# A minibinder for the strand edge of a Mesorhizobium DUF3768 protein

The binder covers an exposed β-strand edge and the neighbouring helical surface of a DUF3768 domain-containing protein from Mesorhizobium. The patch combines backbone hydrogen-bonding groups, aliphatic side chains and a proline, with several arginines nearby. All structures and outcomes here come from computation, and none is a measurement.

Target: MSRALDGTVIKTRSLNDDLRIHRLGGSIVITSGISALGPSTVRDIISAITAFDGFTSENDPYGEHDCAVMTVSEMKIIWKIDYYDLSRRYHSPGPSDRNVTSRVMTIMRAGEY

Starting binder, 76 residues: MKKPIVEVIDLDIDVSGKSIEELKKEALEILKERGYKNIPAEALKVEENEDDVVFTFEQESDDPNEERHIMVFIPK

The two are predicted to dock like this:
């Protein structure tokens, strides 16, 4: 791993953290497997994702803070941030540029992945 | 077997002295201000919990093979 992260990666990480921690700059969506657990459990899962600090060079080798596998209330979940263009039809042309990116965090049960 | 995608939104609405219907109307107005279009006024589901009120609304999707909902959390 490089001693310093690429400036584009640092900016992308910052935008991903804004969405994950502060609910800013993107949308949070859940699959039916998560929504079926009920709103109290959904809130607990989202709070756990907000509080997550377990990124390592092994599980986050590019440093983007864009996905993780976690256990919440004895349930294994996966969350992942995807970068779309503003139409949400194609990949973003520049994930570090919020003006051309529609950032979406999807939360799912591990068995749905 | 079509499974809905559910968008999750927290709204900071003062719940004091308001009925469920009043909270729903305020939530819909805020969603409209945030650019959500054509949300039916009747919620698919309403849940009153100890810590919040939760509305689930139907949301239009540009993909006809996709069903979308909005789950709105209003903390007490």
């Amino acid at each position: 791993m490089s001693r310093a992260l690429d400036g584009t990666v640092i900016k992308t990480r910052s935008l991903n953290d804004d969405l994950r921690i502060h609910r800013l700059g993107g949308s949070i969506v859940i699959t039916s497997g998560i929504s079926a657990l009920g709103p109290s459990t959904v809130r607990d899962i989202i709070s756990a994702i907000t509080a997550f600090d377990g990124f390592t060079s092994e599980n986050d080798p590019y440093g983007e803070h864009d996905c993780a596998v976690m256990t919440v209330s004895e349930m294994k979940i996966i969350w992942k941030i995807d970068y779309y263009d503003l139409s949400r039809r194609y990949h973003s042309p520049g994930p570090s540029d919020r003006n051309v990116t529609s950032r979406v965090m999807t939360i799912m049960r591990a068995g749905e992945y | 077997m079509k499974k809905p995608i559910v968008e999750v939104i927290d709204l900071d609405i003062d719940v004091s002295g308001k009925s469920i219907e009043e909270l729903k109307k305020e939530a819909l107005e805020i969603l409209k201000e945030r650019g959500y279009k054509n949300i039916p006024a009747e919620a698919l589901k309403v849940e009153e919990n100890e810590d919040d009120v939760v509305f689930t609304f139907e949301q239009e999707s540009d993909d006809p093979n996709e069903e979308r909902h909005i789950m709105v959390f209003i903390p007490k």

In the starting model, the binder's first strand pairs with the target strand through backbone hydrogen bonds, from V6 to target I30 and from V8 to target I28. Binder E47, V54 and F73, on the second, third and fourth strands, gather around target P39. Binder D10 and D52 form salt bridges with target R23 and R43, respectively. Each round mutates the incumbent, the best binder so far.

## Round 1: F73Y

F73Y is predicted to improve binding and is carried forward. The phenylalanine on the fourth strand rests against target P39 and V42. Tyrosine lies against target P39 and R43 and donates a hydrogen bond to the P39 backbone, while binder M71 also comes into contact with that proline. The hydroxyl probably helps by adding a polar anchor without giving up the aromatic ring.

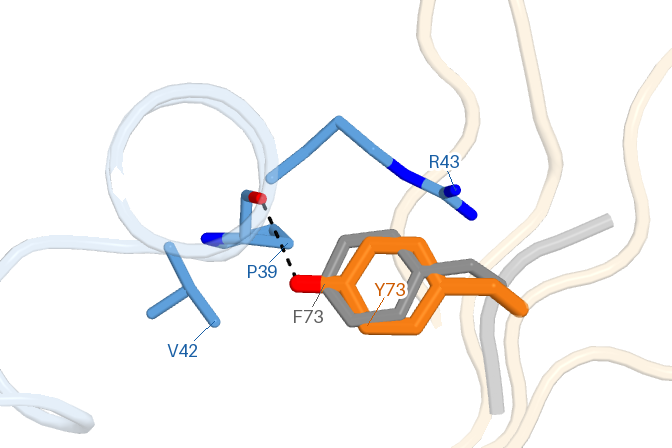
F73Y beside target P39, V42 and R43, with the old side chain gray, the new one orange and target residues blue. In every panel, a dashed line is a polar contact in that particular model; the text follows the consensus of the predictions, so the two can differ.

## Round 2: D52S/M71R

With D52S/M71R, predicted binding is greatly reduced, and the incumbent stays. Binder D52 grazes target R43 and M71 leans on target P39, but neither replacement holds a steady contact, and the binder adopts a different pose. Removing an acid and adding a base may be costly near target arginines, though the mutations cannot be judged separately.

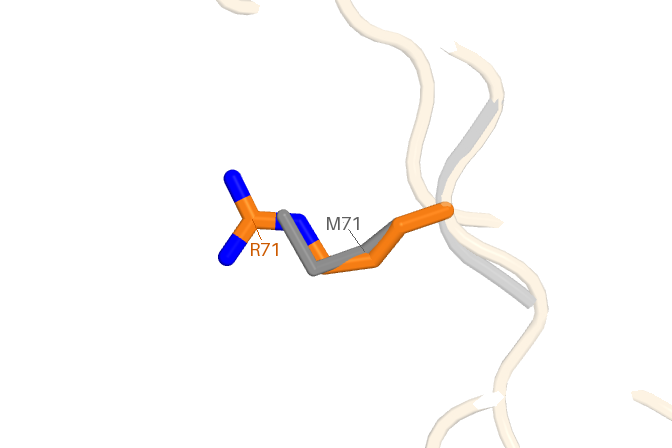
M71R, with the old binder laid onto the new pose and no target residue close enough to draw.

## Round 3: D10N/Y73D

D10N/Y73D is expected to be a much weaker binder and is dropped. In the incumbent, D10 forms salt bridges with target R23 and R43, whereas neutral asparagine only brushes R23. Aspartate at binder position 73 loses the tyrosine's hold on target P39 and hardly reaches R43. Binder M71 leaves the proline too. Both lost charge pairing and lost packing probably contribute.

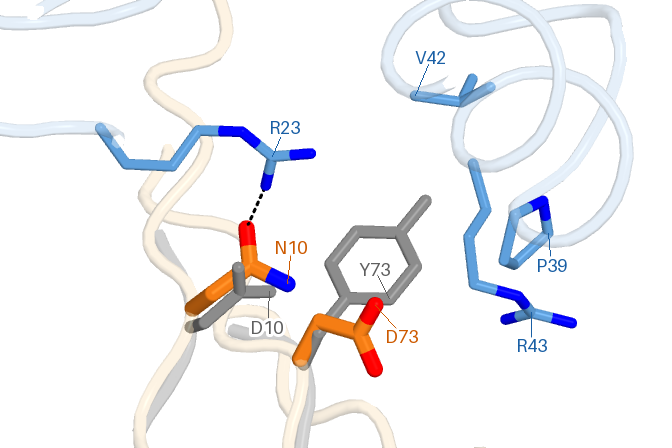
D10N and Y73D with target R23, P39, V42 and R43.

## Round 4: I5V/E7K

I5V/E7K gives a predicted loss and is not kept. On the first strand, valine retains the contact with target V29 and adds I30. Lysine hydrogen-bonds to target S27 and lies against V29, where glutamate made only light contact. Binder E67 gains a salt bridge with target R88, while binder V6 loses target S35. The added contacts make the result hard to explain.

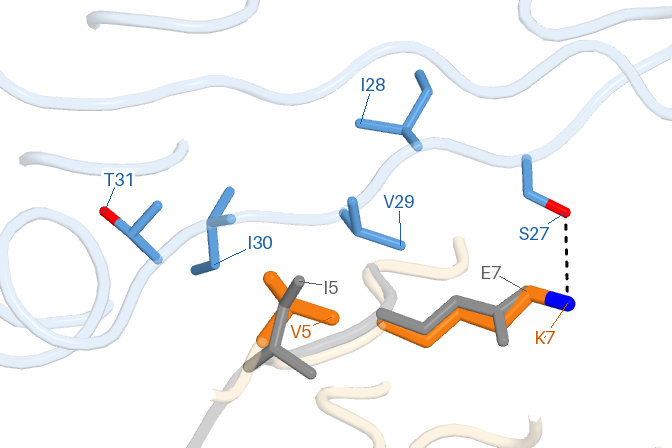
I5V and E7K along the target strand from S27 to T31.

## Round 5: E47M/Y73K

E47M/Y73K is predicted to impair binding severely, so the incumbent stands. Both original side chains sit against target P39. The variant cannot be placed reliably on the target, leaving its contacts unknown. Exchanging the tyrosine ring for a positive charge near target R43 is one plausible cause.

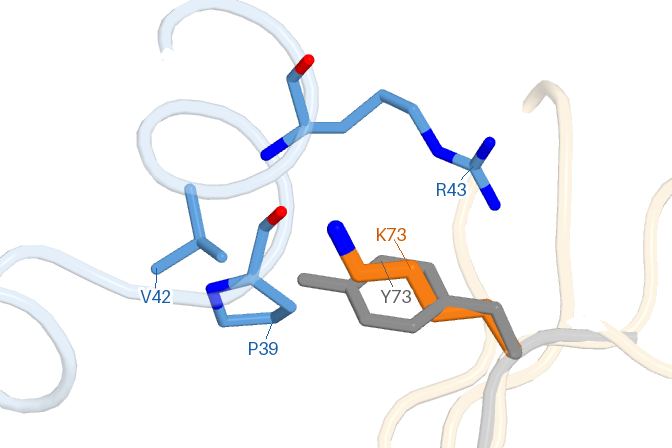
Y73K near target P39, V42 and R43, with the variant laid onto the earlier design's pose.

## Round 6: E7T

The E7T variant is predicted to bind more weakly and is set aside. Glutamate skims target S27, I28 and V29, and the shorter threonine skims only I28 and V29. Binder V6 loses target S35, and binder R68 moves away from target R88. Threonine generally suits strands, so the cost may lie in lost reach or charge.

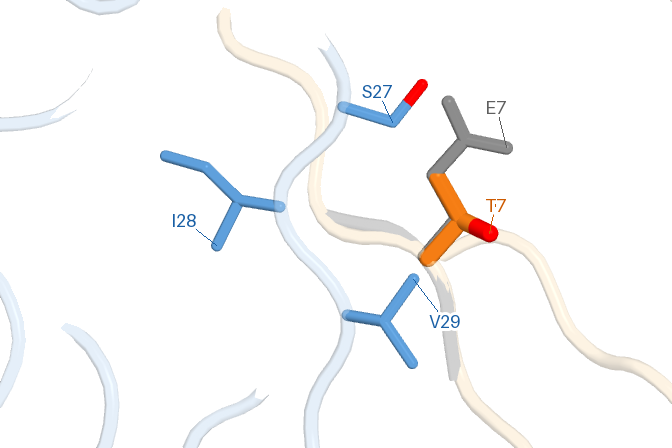
E7T opposite target S27, I28 and V29.

## Round 7: D10E/V54T

D10E/V54T brings a large predicted loss and is discarded. Binder E10 keeps the salt bridge to target R23 but lacks the one to R43. Threonine on the third strand still meets target P39, although it puts a hydroxyl where valine offered a methyl, which may suit the nonpolar proline poorly. Binder M71 also loses target P39, and binder V6 loses target S35. Neither mutation is tested alone.

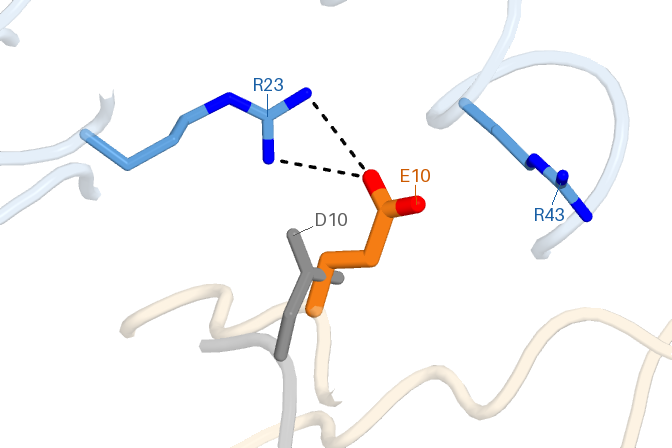
D10E with target R23 and R43.

## Round 8: I39A/Y73F

Predicted binding is reduced by I39A/Y73F, and the incumbent remains. Binder position 39 lies in a loop and has no lasting target contact with either side chain. Phenylalanine touches target P39, V42 and R43 but cannot make the tyrosine's hydrogen bond. This agrees with round 1, though the loop mutation may also matter.

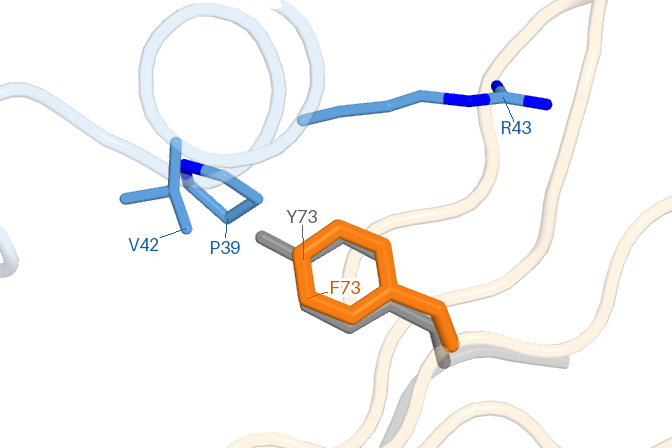
Y73F beside target P39, V42 and R43.

## Round 9: K3H/Y73F

K3H/Y73F is expected to be a weaker binder and is not adopted. Histidine, early in the first strand, rests on target S32 just as lysine does. The clearer change is again the missing hydrogen bond from binder position 73 to target P39, which makes it the likelier cause.

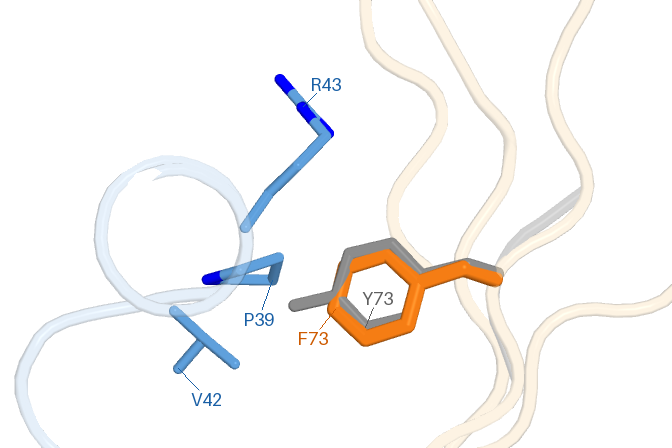
Y73F with target P39, V42 and R43.

## Round 10: E7D

E7D is predicted to impair binding sharply, so glutamate stays. Aspartate retains faint contact with target I28 and V29 but no longer reaches S27. Negative charge alone is evidently insufficient here. The shorter side chain and its lower preference for strands may matter, since so small a contact change hardly explains the size of the loss.

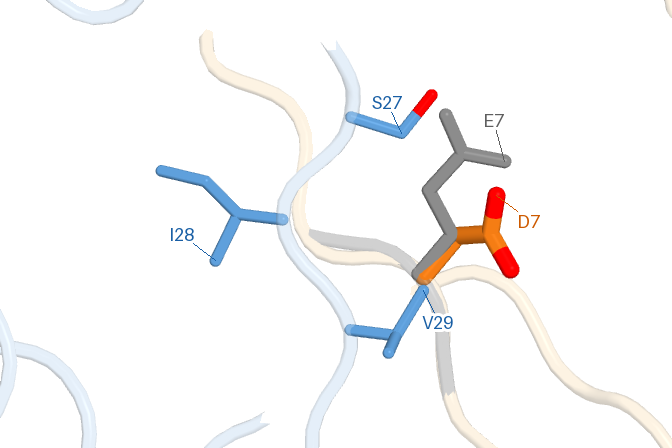
E7D opposite target S27, I28 and V29.

## Round 11: E7A

The E7A variant is predicted to bind far more weakly and is dropped. Like aspartate, alanine grazes target I28 and V29 and misses S27. Both favor strands less than threonine or lysine, which may be why they fare worse. The contacts themselves do not show why glutamate is preferred.

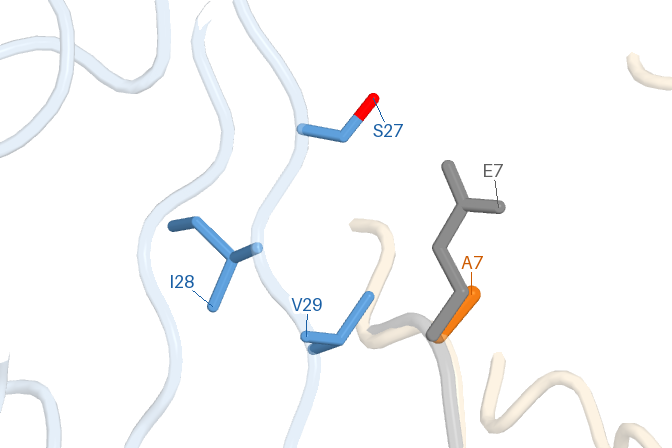
E7A opposite target S27, I28 and V29.

## Round 12: I5R

I5R produces a predicted loss, leaving the incumbent in place. Arginine still lies against target V29 but brings its charge close to target R88, while binder R68 moves away from that residue. The branched, nonpolar isoleucine probably matches the target valine better and avoids this repulsion.

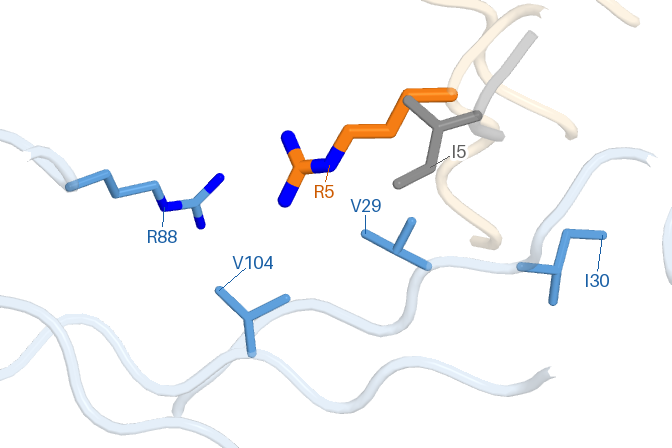
I5R among target V29, I30, R88 and V104.

## Round 13: P4L/V6S

P4L/V6S is predicted to bind more tightly and becomes the incumbent, with Y73 retained. Proline only brushes target I30, T31 and S32, whereas leucine settles against S32 and forms a backbone hydrogen bond with it. Binder S6 keeps the backbone pairing with target I30 but gives up valine's contact with S35, and binder I5 gains target T31.

Proline has no backbone NH and fits strands poorly, so replacing it plausibly lets the pairing extend. The serine's share of the gain is unknown.

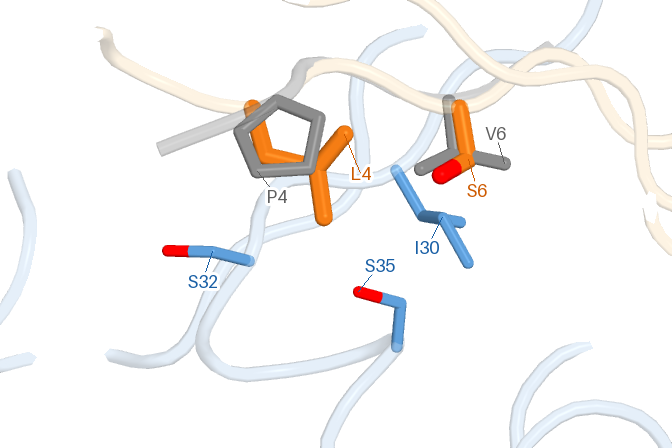
P4L and V6S with target I30, S32 and S35.

## Round 14: R68H/Y73M

With R68H/Y73M, predicted binding is reduced, and neither mutation is kept. Histidine removes a close approach between binder R68 and the like-charged target R88, but makes no steady contact itself. Methionine covers target P39, V42 and R43 without a hydrogen bond. Binder M71 shifts from target P39 to I30, and binder I5 loses target T31. Any relief from repulsion seems outweighed by these losses.

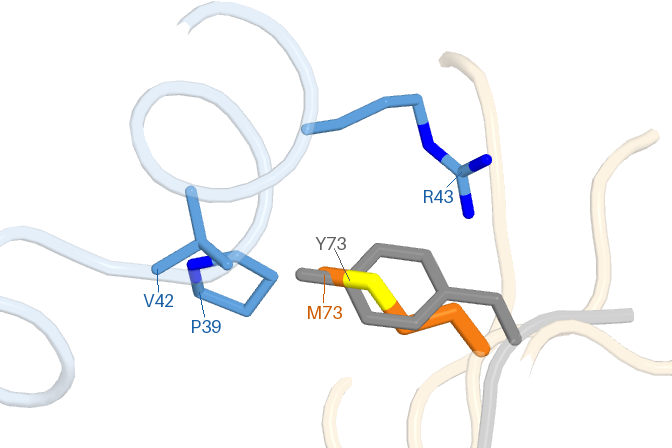
Y73M beside target P39, V42 and R43.

## Round 15: D10E/E47D

D10E/E47D yields a predicted gain and is carried forward. Binder position 10 still forms a salt bridge with target R23, and position 47 still touches target P39, so the contacts offer no clear explanation. Changing the acids' lengths may refine their fit. D10E also appears in round 7, which casts suspicion on V54T there, although the incumbents differ.

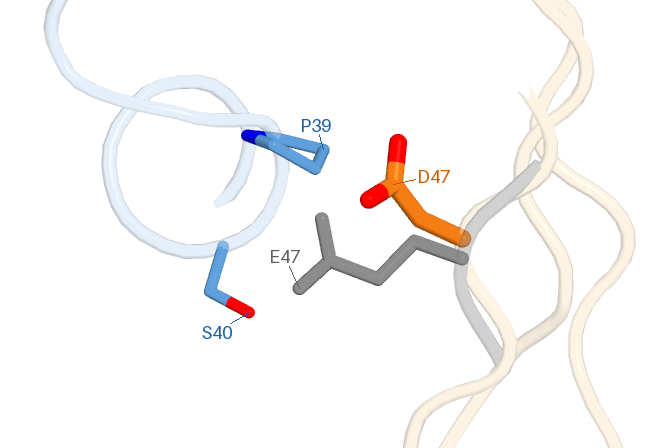
E47D next to target P39 and S40.

## Round 16: S6R/D47N

S6R/D47N is expected to be a far weaker binder and is rejected. Arginine keeps the pairing with target I30, reaches S32 and hydrogen-bonds to S35, while binder E7 gains a hydrogen bond to target S27. However, binder L4 loses its backbone bond and packing with target S32, and binder I5 loses target T31. The bulky arginine may displace that end of the strand. Asparagine stays against target P39, but its lack of charge could also contribute.

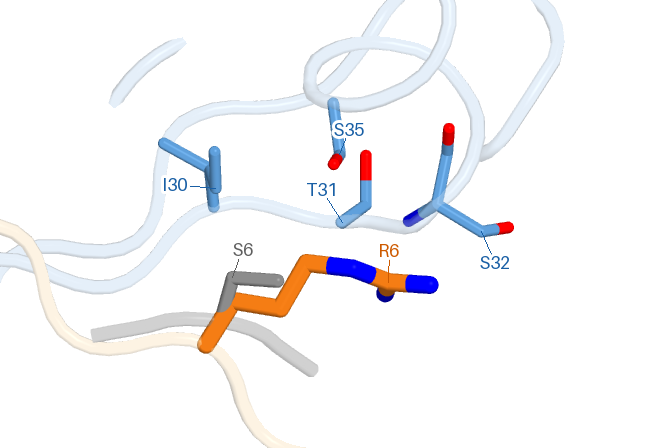
S6R with target I30, T31, S32 and S35.

## The resulting design: P4L/V6S/D10E/E47D/F73Y

The best design is the incumbent from round 15. It is predicted to bind far more tightly than the starting binder, and its interface is modelled with confidence.

Final binder: MKKLISEVIELDIDVSGKSIEELKKEALEILKERGYKNIPAEALKVDENEDDVVFTFEQESDDPNEERHIMVYIPK

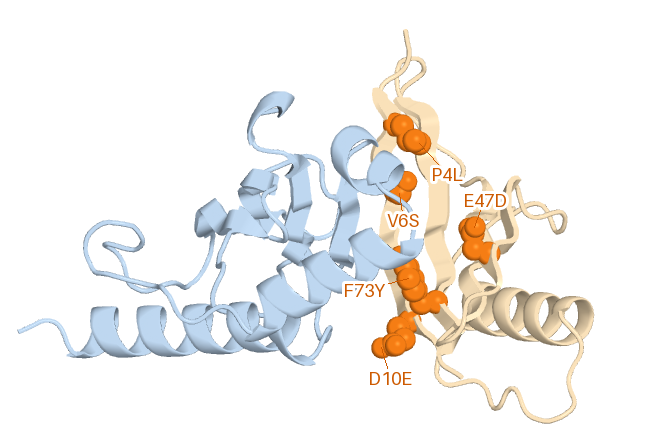
The final complex, with the target pale blue, the binder pale orange and side chains that differ from the start as orange spheres.

## What this target wants from a binder

The predictions favor a first strand whose backbone pairs with the target, through binder positions 4, 6 and 8 opposite target S32, I30 and I28. Leucine at 4 with a small serine at 6 suits this arrangement. Nonpolar I5 covers target V29, and binder V8 meets target I30 and I46. At binder position 7, glutamate outperforms every alternative tried despite its modest contacts.

Around target P39, the models favor tyrosine at binder position 73, supplying both a ring and a hydrogen-bond donor. This is the only gain traced to a single mutation. Nonpolar binder V54 and M71 and the short acid D47 complete that cluster, while acids at binder positions 10 and 52 pair with target R23 and R43.

The predictions argue against shortening binder E7, placing arginine at position 5 or removing the Y73 hydroxyl. Paired mutations suggest, less firmly, avoiding proline at 4, a bulky residue at 6, polar or charged replacements at 54 and 71, and neutral substitutes for the interface acids. Extra side-chain contacts do not appear to make up for lost backbone pairing.